Client: The target is a DNA-binding transcriptional regulator from Gammaproteobacteria: MDIFISKKMRNFILLAQTNNIARAAEKIHMTASPFGKSIAALEEQIGYTLFTRKDNNISLNKAGQELYQKLFPVYQRLSAIDNEIHNSGRRSREIG

The starting antibody Fv, numbered sequentially along each chain, is: VH: EVQLVQSGAEVKKPGESLKISCKGSGYKFTRYTIGWVRQMPGKGLEWMGYIRPVFDVIRYSEKFKVQVTISADKSISTAYLQWSSLKASDTAMYYCARDGDNRIDGGGMDVWGQGTLVTVSS VL: DIVMTQTPLSLSVTPGQPASISCRSSQSVLDSDGVNELHWYLQKPGQSPQLLIYEASNRASGVPDRFSGSGSGTDFTLKISRVEAEDVGVYYCMQDEEYPYTFGQGTKVEIK

Folding the sequences together gives this model.
Amino acid sequence: MDIFISKKMRNFILLAQTNNIARAAEKIHMTASPFGKSIAALEEQIGYTLFTRKDNNISLNKAGQELYQKLFPVYQRLSAIDNEIHNSGRRSREIG
Amino acid sequence: EVQLVQSGAEVKKPGESLKISCKGSGYKFTRYTIGWVRQMPGKGLEWMGYIRPVFDVIRYSEKFKVQVTISADKSISTAYLQWSSLKASDTAMYYCARDGDNRIDGGGMDVWGQGTLVTVSS
Amino acid sequence: DIVMTQTPLSLSVTPGQPASISCRSSQSVLDSDGVNELHWYLQKPGQSPQLLIYEASNRASGVPDRFSGSGSGTDFTLKISRVEAEDVGVYYCMQDEEYPYTFGQGTKVEIK
Repeated sequence: MDIFISKKMRNFILLAQTNNIARAAEKIHMTASPFGKSIAALEEQIGYTLFTRKDNNISLNKAGQELYQKLFPVYQRLSAIDNEIHNSGRRSREIG
Repeated sequence: EVQLVQSGAEVKKPGESLKISCKGSGYKFTRYTIGWVRQMPGKGLEWMGYIRPVFDVIRYSEKFKVQVTISADKSISTAYLQWSSLKASDTAMYYCARDGDNRIDGGGMDVWGQGTLVTVSS
Repeated sequence: DIVMTQTPLSLSVTPGQPASISCRSSQSVLDSDGVNELHWYLQKPGQSPQLLIYEASNRASGVPDRFSGSGSGTDFTLKISRVEAEDVGVYYCMQDEEYPYTFGQGTKVEIK
């Protein structure tokens, strides 16, 4: 569970990387329906679709690619901090 | 009513700077891109580039990338097109247009500004 | 760059007669959702361009039903079933599938 990453941000990144709603949802132990609803809510809030479909595949569209390029570096830094906090807890326990 | 209002005609000399504006009203400015289109005297339309204000992302046609700067100020719903050093070949009509590209219900440049005539002569 | 080629470049039409303008792209403008990112604009004398048809076949708001668009992929057509005096101007097709966005050369429509 991410400390500093919103559910919408996480779900967007996961879908962008997997190109498959069911596969993305599986990574966080969700079913496809609530995962897809999270993506749709983000799109509605922003006022743009972020994904297109092609032969039942999902991929980033132009707006989605722009958002991903801005968001992914931030996501990586936040994920790294979260991992450092988790590892510090484990490292302290192992030393002690 | 949805409108794009551009700044007035400009008469300039080569080497001078210029910044023209395009102010949107009657809609949420960040829900559309603003594109810039050049029309040289007696010629067709050329896409120069756009800004997507919601993400502050700018794209240029390679032809114009070093000639102009596209920007926006979201707080006043205004997009800008700017030259640091005008050339006689920059003489043209310049249009801004909002584009619903990648909007949920978008398609095409549905609202255009009235155009800004820029004349560059010695 | 996707090159957009319009034919004819000039068209002289008797009032009430049909007109047809072709637009061909050097690459498909069909996006990954199956939508043709091809739009038609009319620039009347002394005016800004105005959107006529978006996504190949949809009429923009306020556009008369005598205007229609068709085609897919690389081959598109704008038809005016009965040309009227107010239809005079230059018609442009335009693609926004791939950067840079590009216009056709324009088709000047005049009344005989």

Consultant: Every structure and binding outcome here is a prediction from a modelled interface, not a measurement.

Client: Heavy Arg31 touches target Gly47 and Tyr48; heavy Asn102 touches target Thr49 and Asn61 through Ala63. With heavy R31D and N102G, is the predicted hold any different?

Consultant: Yes, it is far weaker. No reliable pose emerges, so neither substitution can be singled out.

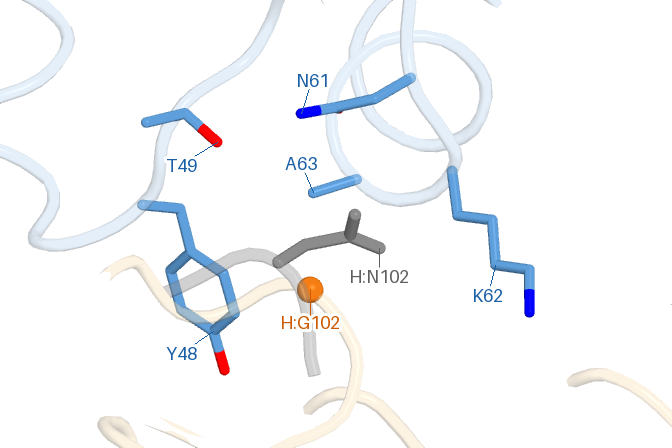
Heavy N102G near target Thr49 and Ala63, with the old side chain gray, the new orange and the target blue. Dashes in these pictures mark polar contacts in a single prediction; the text counts only contacts that most of the models share.

Client: Heavy Arg52 forms a salt bridge with target Glu66 and, like heavy Val54, lies against target Tyr48. Do heavy R52H and V54P make the modelled binder less sticky?

Consultant: Yes, much less, with no settled pose. Histidine may not reach the glutamate, and proline may distort the loop.

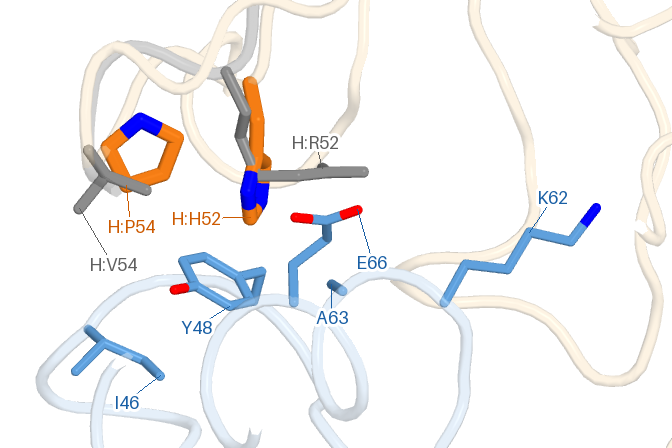
Heavy R52H and V54P near target Tyr48 and Glu66.

Client: Heavy Arg103 rests on target Tyr48, and light Ser32 hydrogen-bonds to target Thr52. Is predicted binding worse or better with heavy N102G, heavy R103L and light S32A?

Consultant: Worse, most likely. Glycine keeps a backbone bond to target Thr49, but leucine and alanine make no lasting contact, which may contribute.

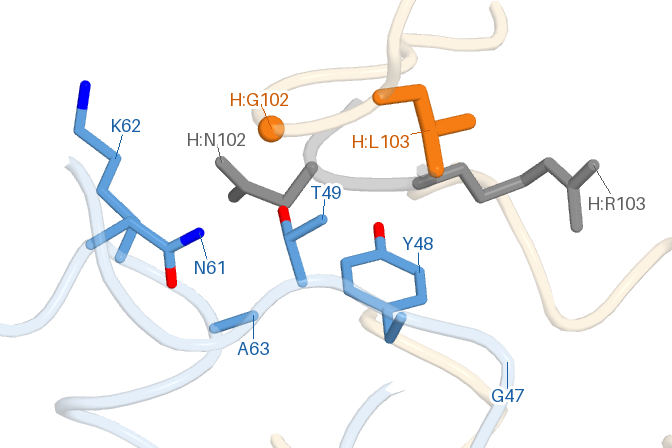
Heavy N102G and R103L near target Tyr48 and Thr49.

Client: Light Asp96 bonds to target Lys62 through its backbone. What does light D96S with heavy N102G do to predicted affinity?

Consultant: It lowers it. The pose is too uncertain to show why.

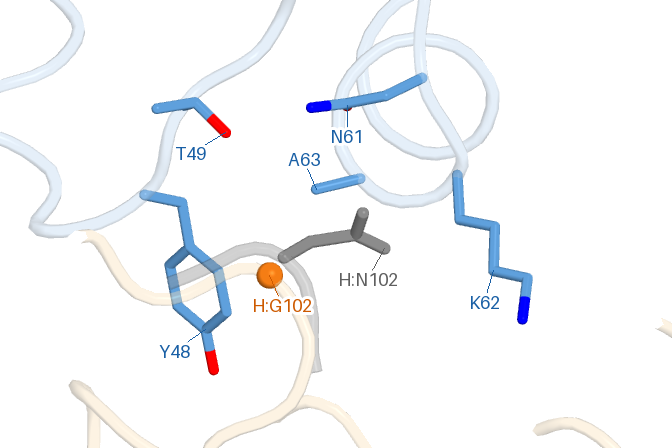
Heavy N102G near target Thr49 and Lys62.

Client: Heavy Ile58 and Gly106 lack stable contacts, while light Ser32 meets target Thr52. Do heavy I58T, heavy G106R and light S32G change the predicted hold?

Consultant: Yes, it holds better, and this design becomes the baseline. Light Gly32 bonds to target Thr52 through its backbone, while heavy Ile104 leaves target Thr49. Glycine's flexibility may help, but its share is unknown.

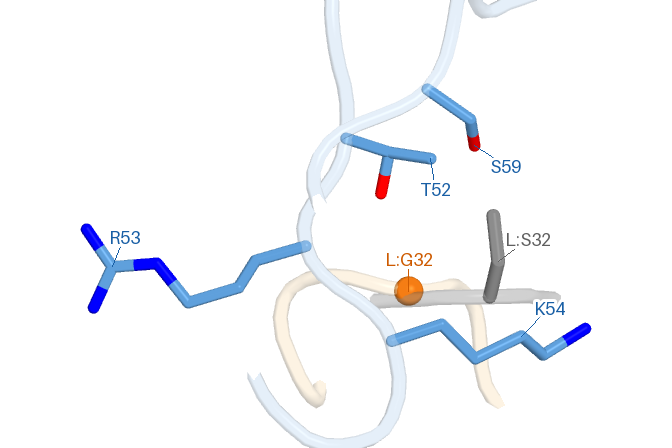
Light S32G near target Thr52 and Arg53.

Client: Heavy Asn102 now only grazes target Tyr48 and Thr49; heavy Arg52 still pairs with target Glu66. Do heavy R52Q and N102H reduce predicted stickiness?

Consultant: Yes, greatly, leaving no dependable pose. Neutral glutamine cannot form the salt bridge, a plausible cause.

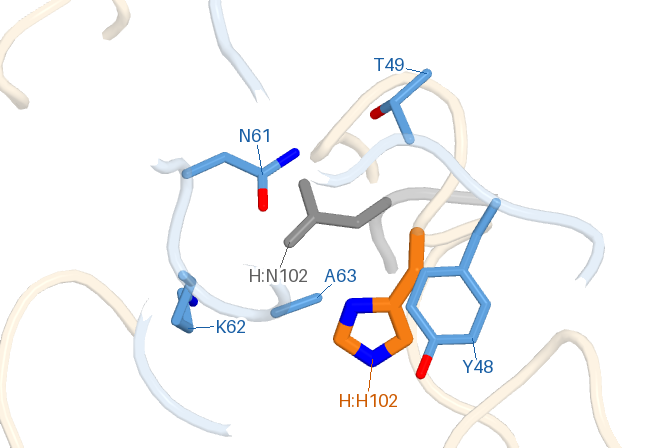
Heavy N102H near target Tyr48 and Thr49.

Client: Heavy Val57 sits against target Glu66 and Lys70, and heavy Ile104 against target Tyr48. Is modelled binding worse or better with heavy R52L, V57K and I104Y?

Consultant: Far worse, most likely, and the placement is uncertain. Leucine removes the charge facing target Glu66, and the new lysine may repel target Lys70.

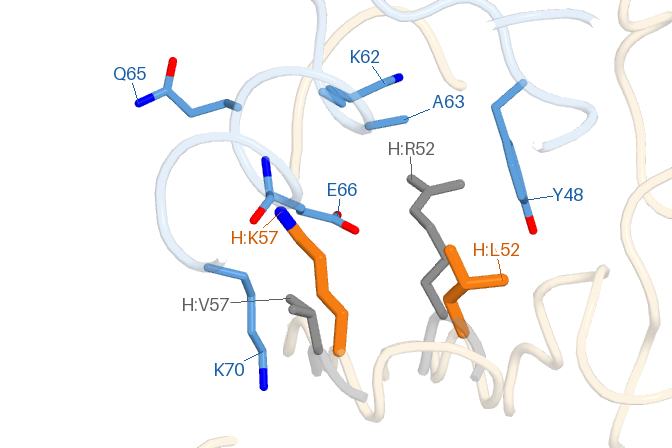
Heavy R52L and V57K overlaid on the baseline pose, near target Glu66 and Lys70.

Client: Heavy Asp56 brushes target Lys70, and light Tyr101 brushes target Lys62. What do heavy R52Y, heavy D56K and light Y101K do to computed affinity?

Consultant: They lower it sharply, with no clear pose. Besides losing arginine, the design puts lysines near target lysines, probably inviting repulsion.

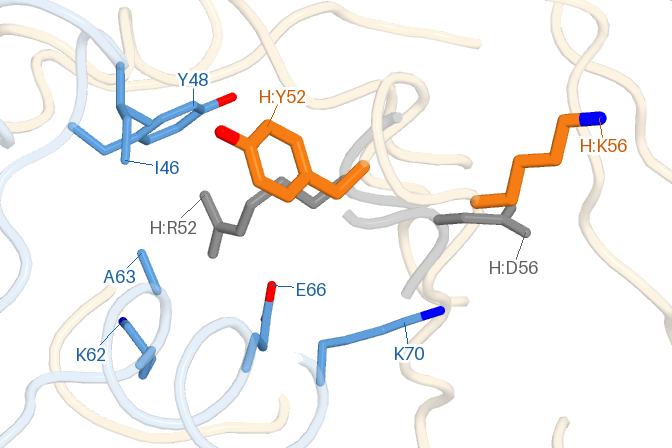
Heavy R52Y and D56K overlaid on the baseline pose, near target Glu66 and Lys70.

Client: Heavy Arg31 contacts target Gly47 and Tyr48; heavy Asp101 skims target Tyr48 and Lys62. With heavy R31G and D101W, does the predicted hold differ?

Consultant: Yes, it is much weaker, without a trustworthy pose. Glycine gives up side-chain packing, and tryptophan may crowd the interface.

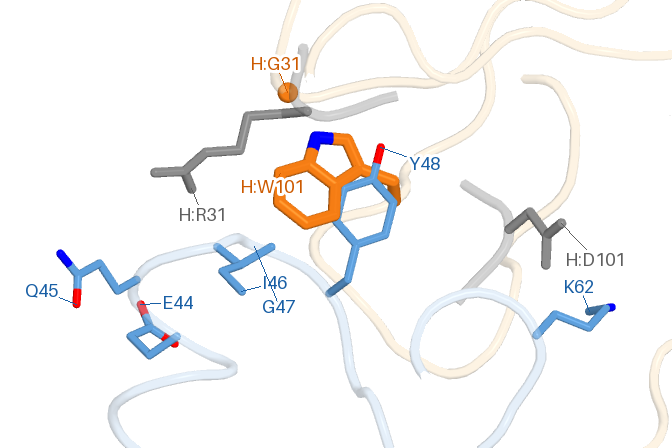
Heavy R31G and D101W overlaid on the baseline pose, near target Gly47, Tyr48 and Lys62.

Client: Heavy Tyr32 makes a backbone bond to target Tyr48, and heavy Gly100 has no regular partner. Do heavy Y32S and G100L make the modelled binder less sticky?

Consultant: No, about equally sticky, so the baseline stays. Serine keeps the backbone bond, suggesting the ring is dispensable.

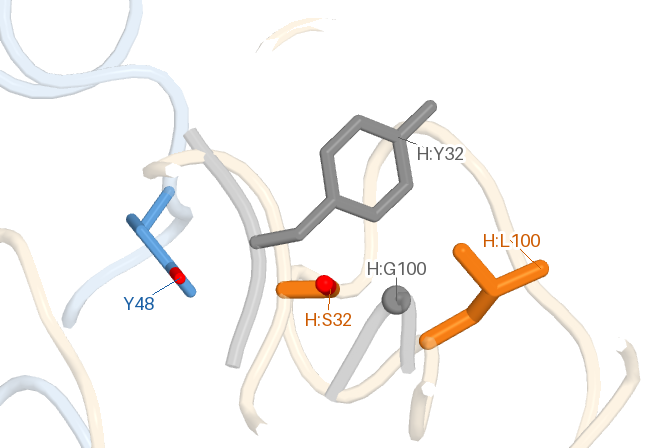
Heavy Y32S and G100L near target Tyr48.

Client: Heavy Thr30 also makes a backbone bond to target Tyr48, while heavy Arg106 has no lasting contact. Is predicted binding worse or better with heavy T30I and R106W?

Consultant: Worse, most likely. Neither new residue engages the target. Heavy positions 30 and 32 lose their bonds to target Tyr48, perhaps outweighing new contacts from heavy Thr33 and Arg103.

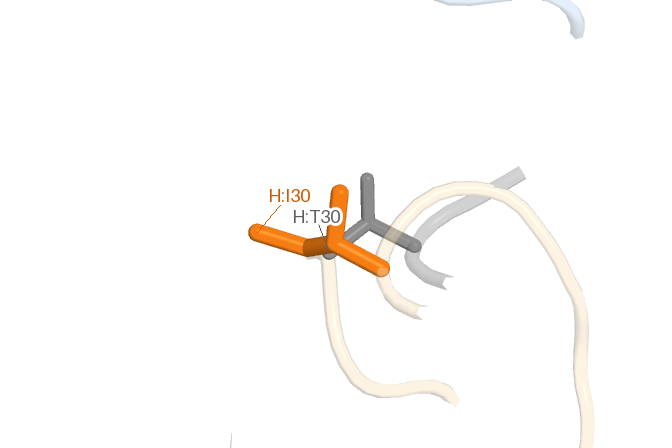
Heavy T30I, with no target residue close enough to draw.

Client: Heavy Pro53 has no stable contact, and heavy Asn102 still grazes target Tyr48 and Thr49. What do heavy P53L and N102G do to predicted affinity?

Consultant: They raise it, and both join the baseline. Heavy Gly102 bonds backbone to backbone with target Thr49. Heavy Thr33 bonds to target Tyr48 in place of heavy Thr30 and Tyr32, while heavy Arg31 and Arg103 gain contacts with target Ile46 and Gly47, respectively. The same glycine appears in earlier losing designs, so its value probably depends on the surrounding sequence.

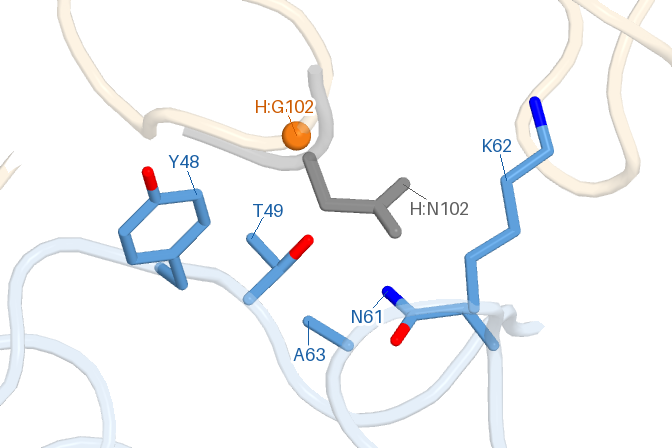
Heavy N102G near target Tyr48 and Thr49.

Client: Heavy Phe55 nestles against target Ile46, Ala63 and Leu67, beside the salt bridge from heavy Arg52. Do heavy R52Y and F55H reduce expected stickiness?

Consultant: Yes, severely, and the pose is unresolved. Tyrosine lacks the charge, and polar histidine probably suits that hydrophobic patch poorly.

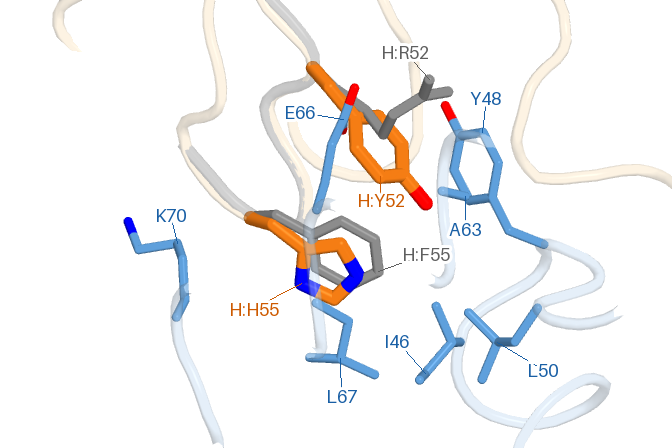
Heavy R52Y and F55H overlaid on the baseline pose, near target Ile46, Glu66 and Leu67.

Client: Light Glu97 bonds to target Lys62 through its backbone. Is computed binding worse or better with light E97W and heavy R52Y?

Consultant: Far worse, most likely, with no convincing pose. Every design replacing heavy Arg52 fares this way, which implicates its salt bridge, although it never changes alone.

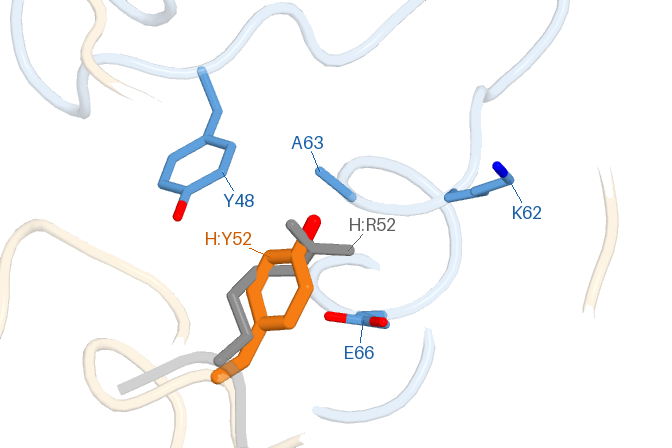
Heavy R52Y overlaid on the baseline pose, near target Tyr48 and Glu66.

Client: Neither heavy Lys28 nor heavy Gly100 consistently touches the target. With heavy K28N and G100L, is the predicted hold different?

Consultant: Yes, it holds better, making this the baseline. Neither new residue makes a stable contact. Heavy Arg31 gains packing against target Ile46, but the contacts do not clearly explain the improvement.

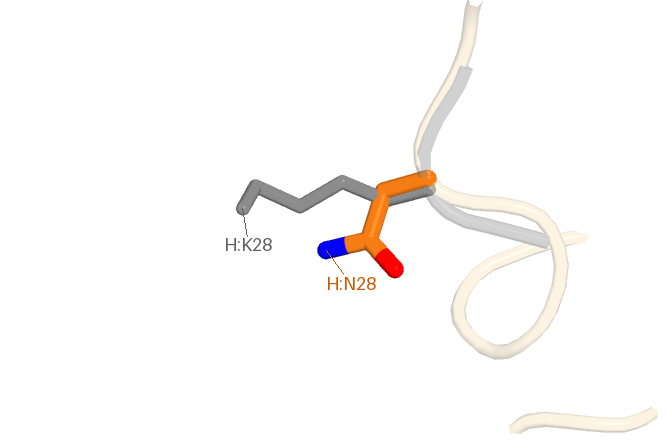
Heavy K28N, with no target residue close enough to draw.

Client: Heavy Thr33 bonds to target Tyr48 through both backbone and side chain; heavy Asp56 brushes target Lys70. Do heavy T33G and D56Q make the modelled binder less sticky?

Consultant: Yes, less sticky. Glutamine still brushes the lysine, but glycine keeps only the backbone bond, so the hydroxyl may matter. Light-chain contacts with target Lys62 also rearrange.

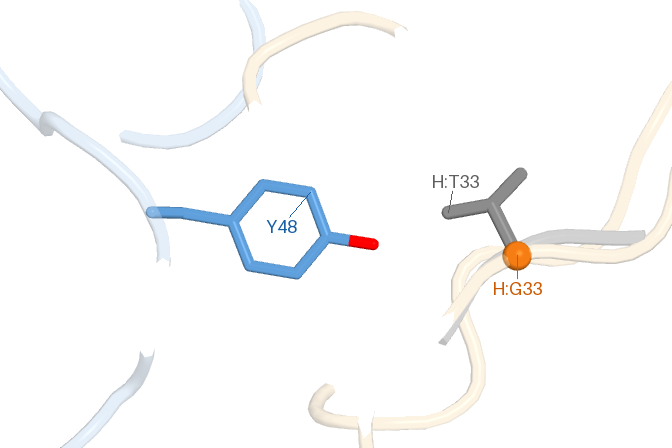
Heavy T33G near target Tyr48.

Client: Heavy Asp101 now forms a salt bridge with target Lys62, and heavy Ile104 lies against target Glu43, Gly47 and Tyr48. Is predicted binding worse or better with heavy D101E and I104P?

Consultant: Most likely neither, so the baseline stays. Both new residues make only glancing contact, losing the salt bridge and a backbone bond to target Gly47. The contacts do not explain this tolerance.

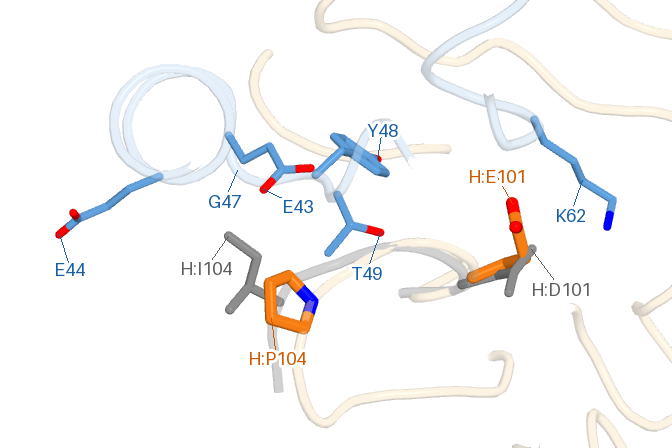
Heavy D101E and I104P near target Gly47, Tyr48 and Lys62.

Client: Heavy Thr33 and Val54 meet target Tyr48, and light Gly32 now skims target Thr52 through Lys54. What do heavy T33I, heavy V54I and light G32S do to predicted affinity?

Consultant: They lower it. Heavy Ile54 adds packing against target Ile46 and light Ser32 bonds to target Thr52, but heavy Ile33 loses the bonds to target Tyr48 and heavy Asp101 loses its salt bridge. The missing threonine hydroxyl is again a plausible cause.

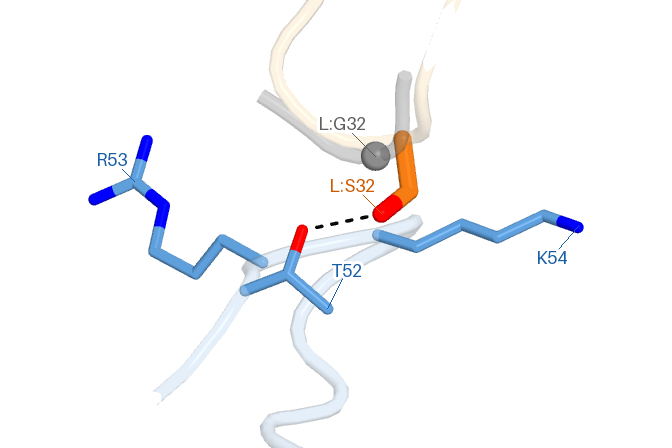
Light G32S near target Thr52, Arg53 and Lys54.

Client: Which design is best overall?

Consultant: The one carrying heavy K28N, P53L, I58T, G100L, N102G and G106R with light S32G, predicted to bind far better than the start: VH: EVQLVQSGAEVKKPGESLKISCKGSGYNFTRYTIGWVRQMPGKGLEWMGYIRLVFDVTRYSEKFKVQVTISADKSISTAYLQWSSLKASDTAMYYCARDLDGRIDRGGMDVWGQGTLVTVSS VL: DIVMTQTPLSLSVTPGQPASISCRSSQSVLDGDGVNELHWYLQKPGQSPQLLIYEASNRASGVPDRFSGSGSGTDFTLKISRVEAEDVGVYYCMQDEEYPYTFGQGTKVEIK

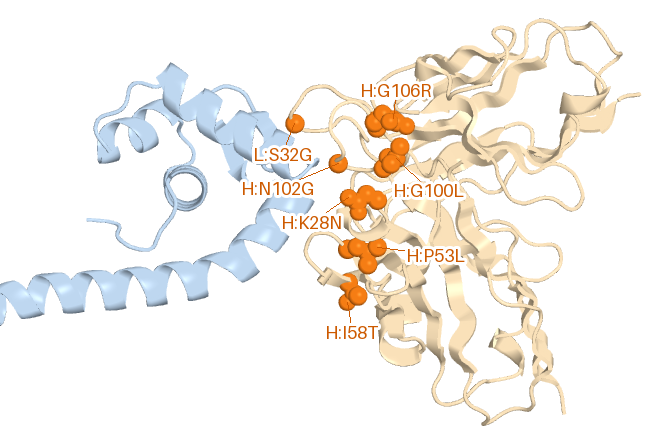
The final complex, with the target pale blue, the binder pale orange and side chains that differ from the start as orange spheres.

Client: What does this target want from a binder?

Consultant: The predictions favor a long, positive arginine at heavy 52 facing target Glu66, supported by a hydrogen bond from heavy Tyr50. Nearby they favor hydrophobic side chains: heavy Phe55 against target Ile46, Ala63 and Leu67, flanked by heavy Val54 and Val57. Heavy Thr33 offers target Tyr48 a hydroxyl, while heavy Arg31, Arg103 and, in this setting, Gly102 bond to the target backbone between Gln45 and Thr49.

Light Asp33 engages target Thr52 and Arg53. Target Lys62 is held by the backbones of light Asp96 and Glu97 and the rings of light Tyr99 and Tyr101.

The predictions discourage replacing heavy Arg52, removing the hydroxyl at heavy 33 or placing lysines opposite target lysines. Since the substitutions come in groups, each preference remains an inference.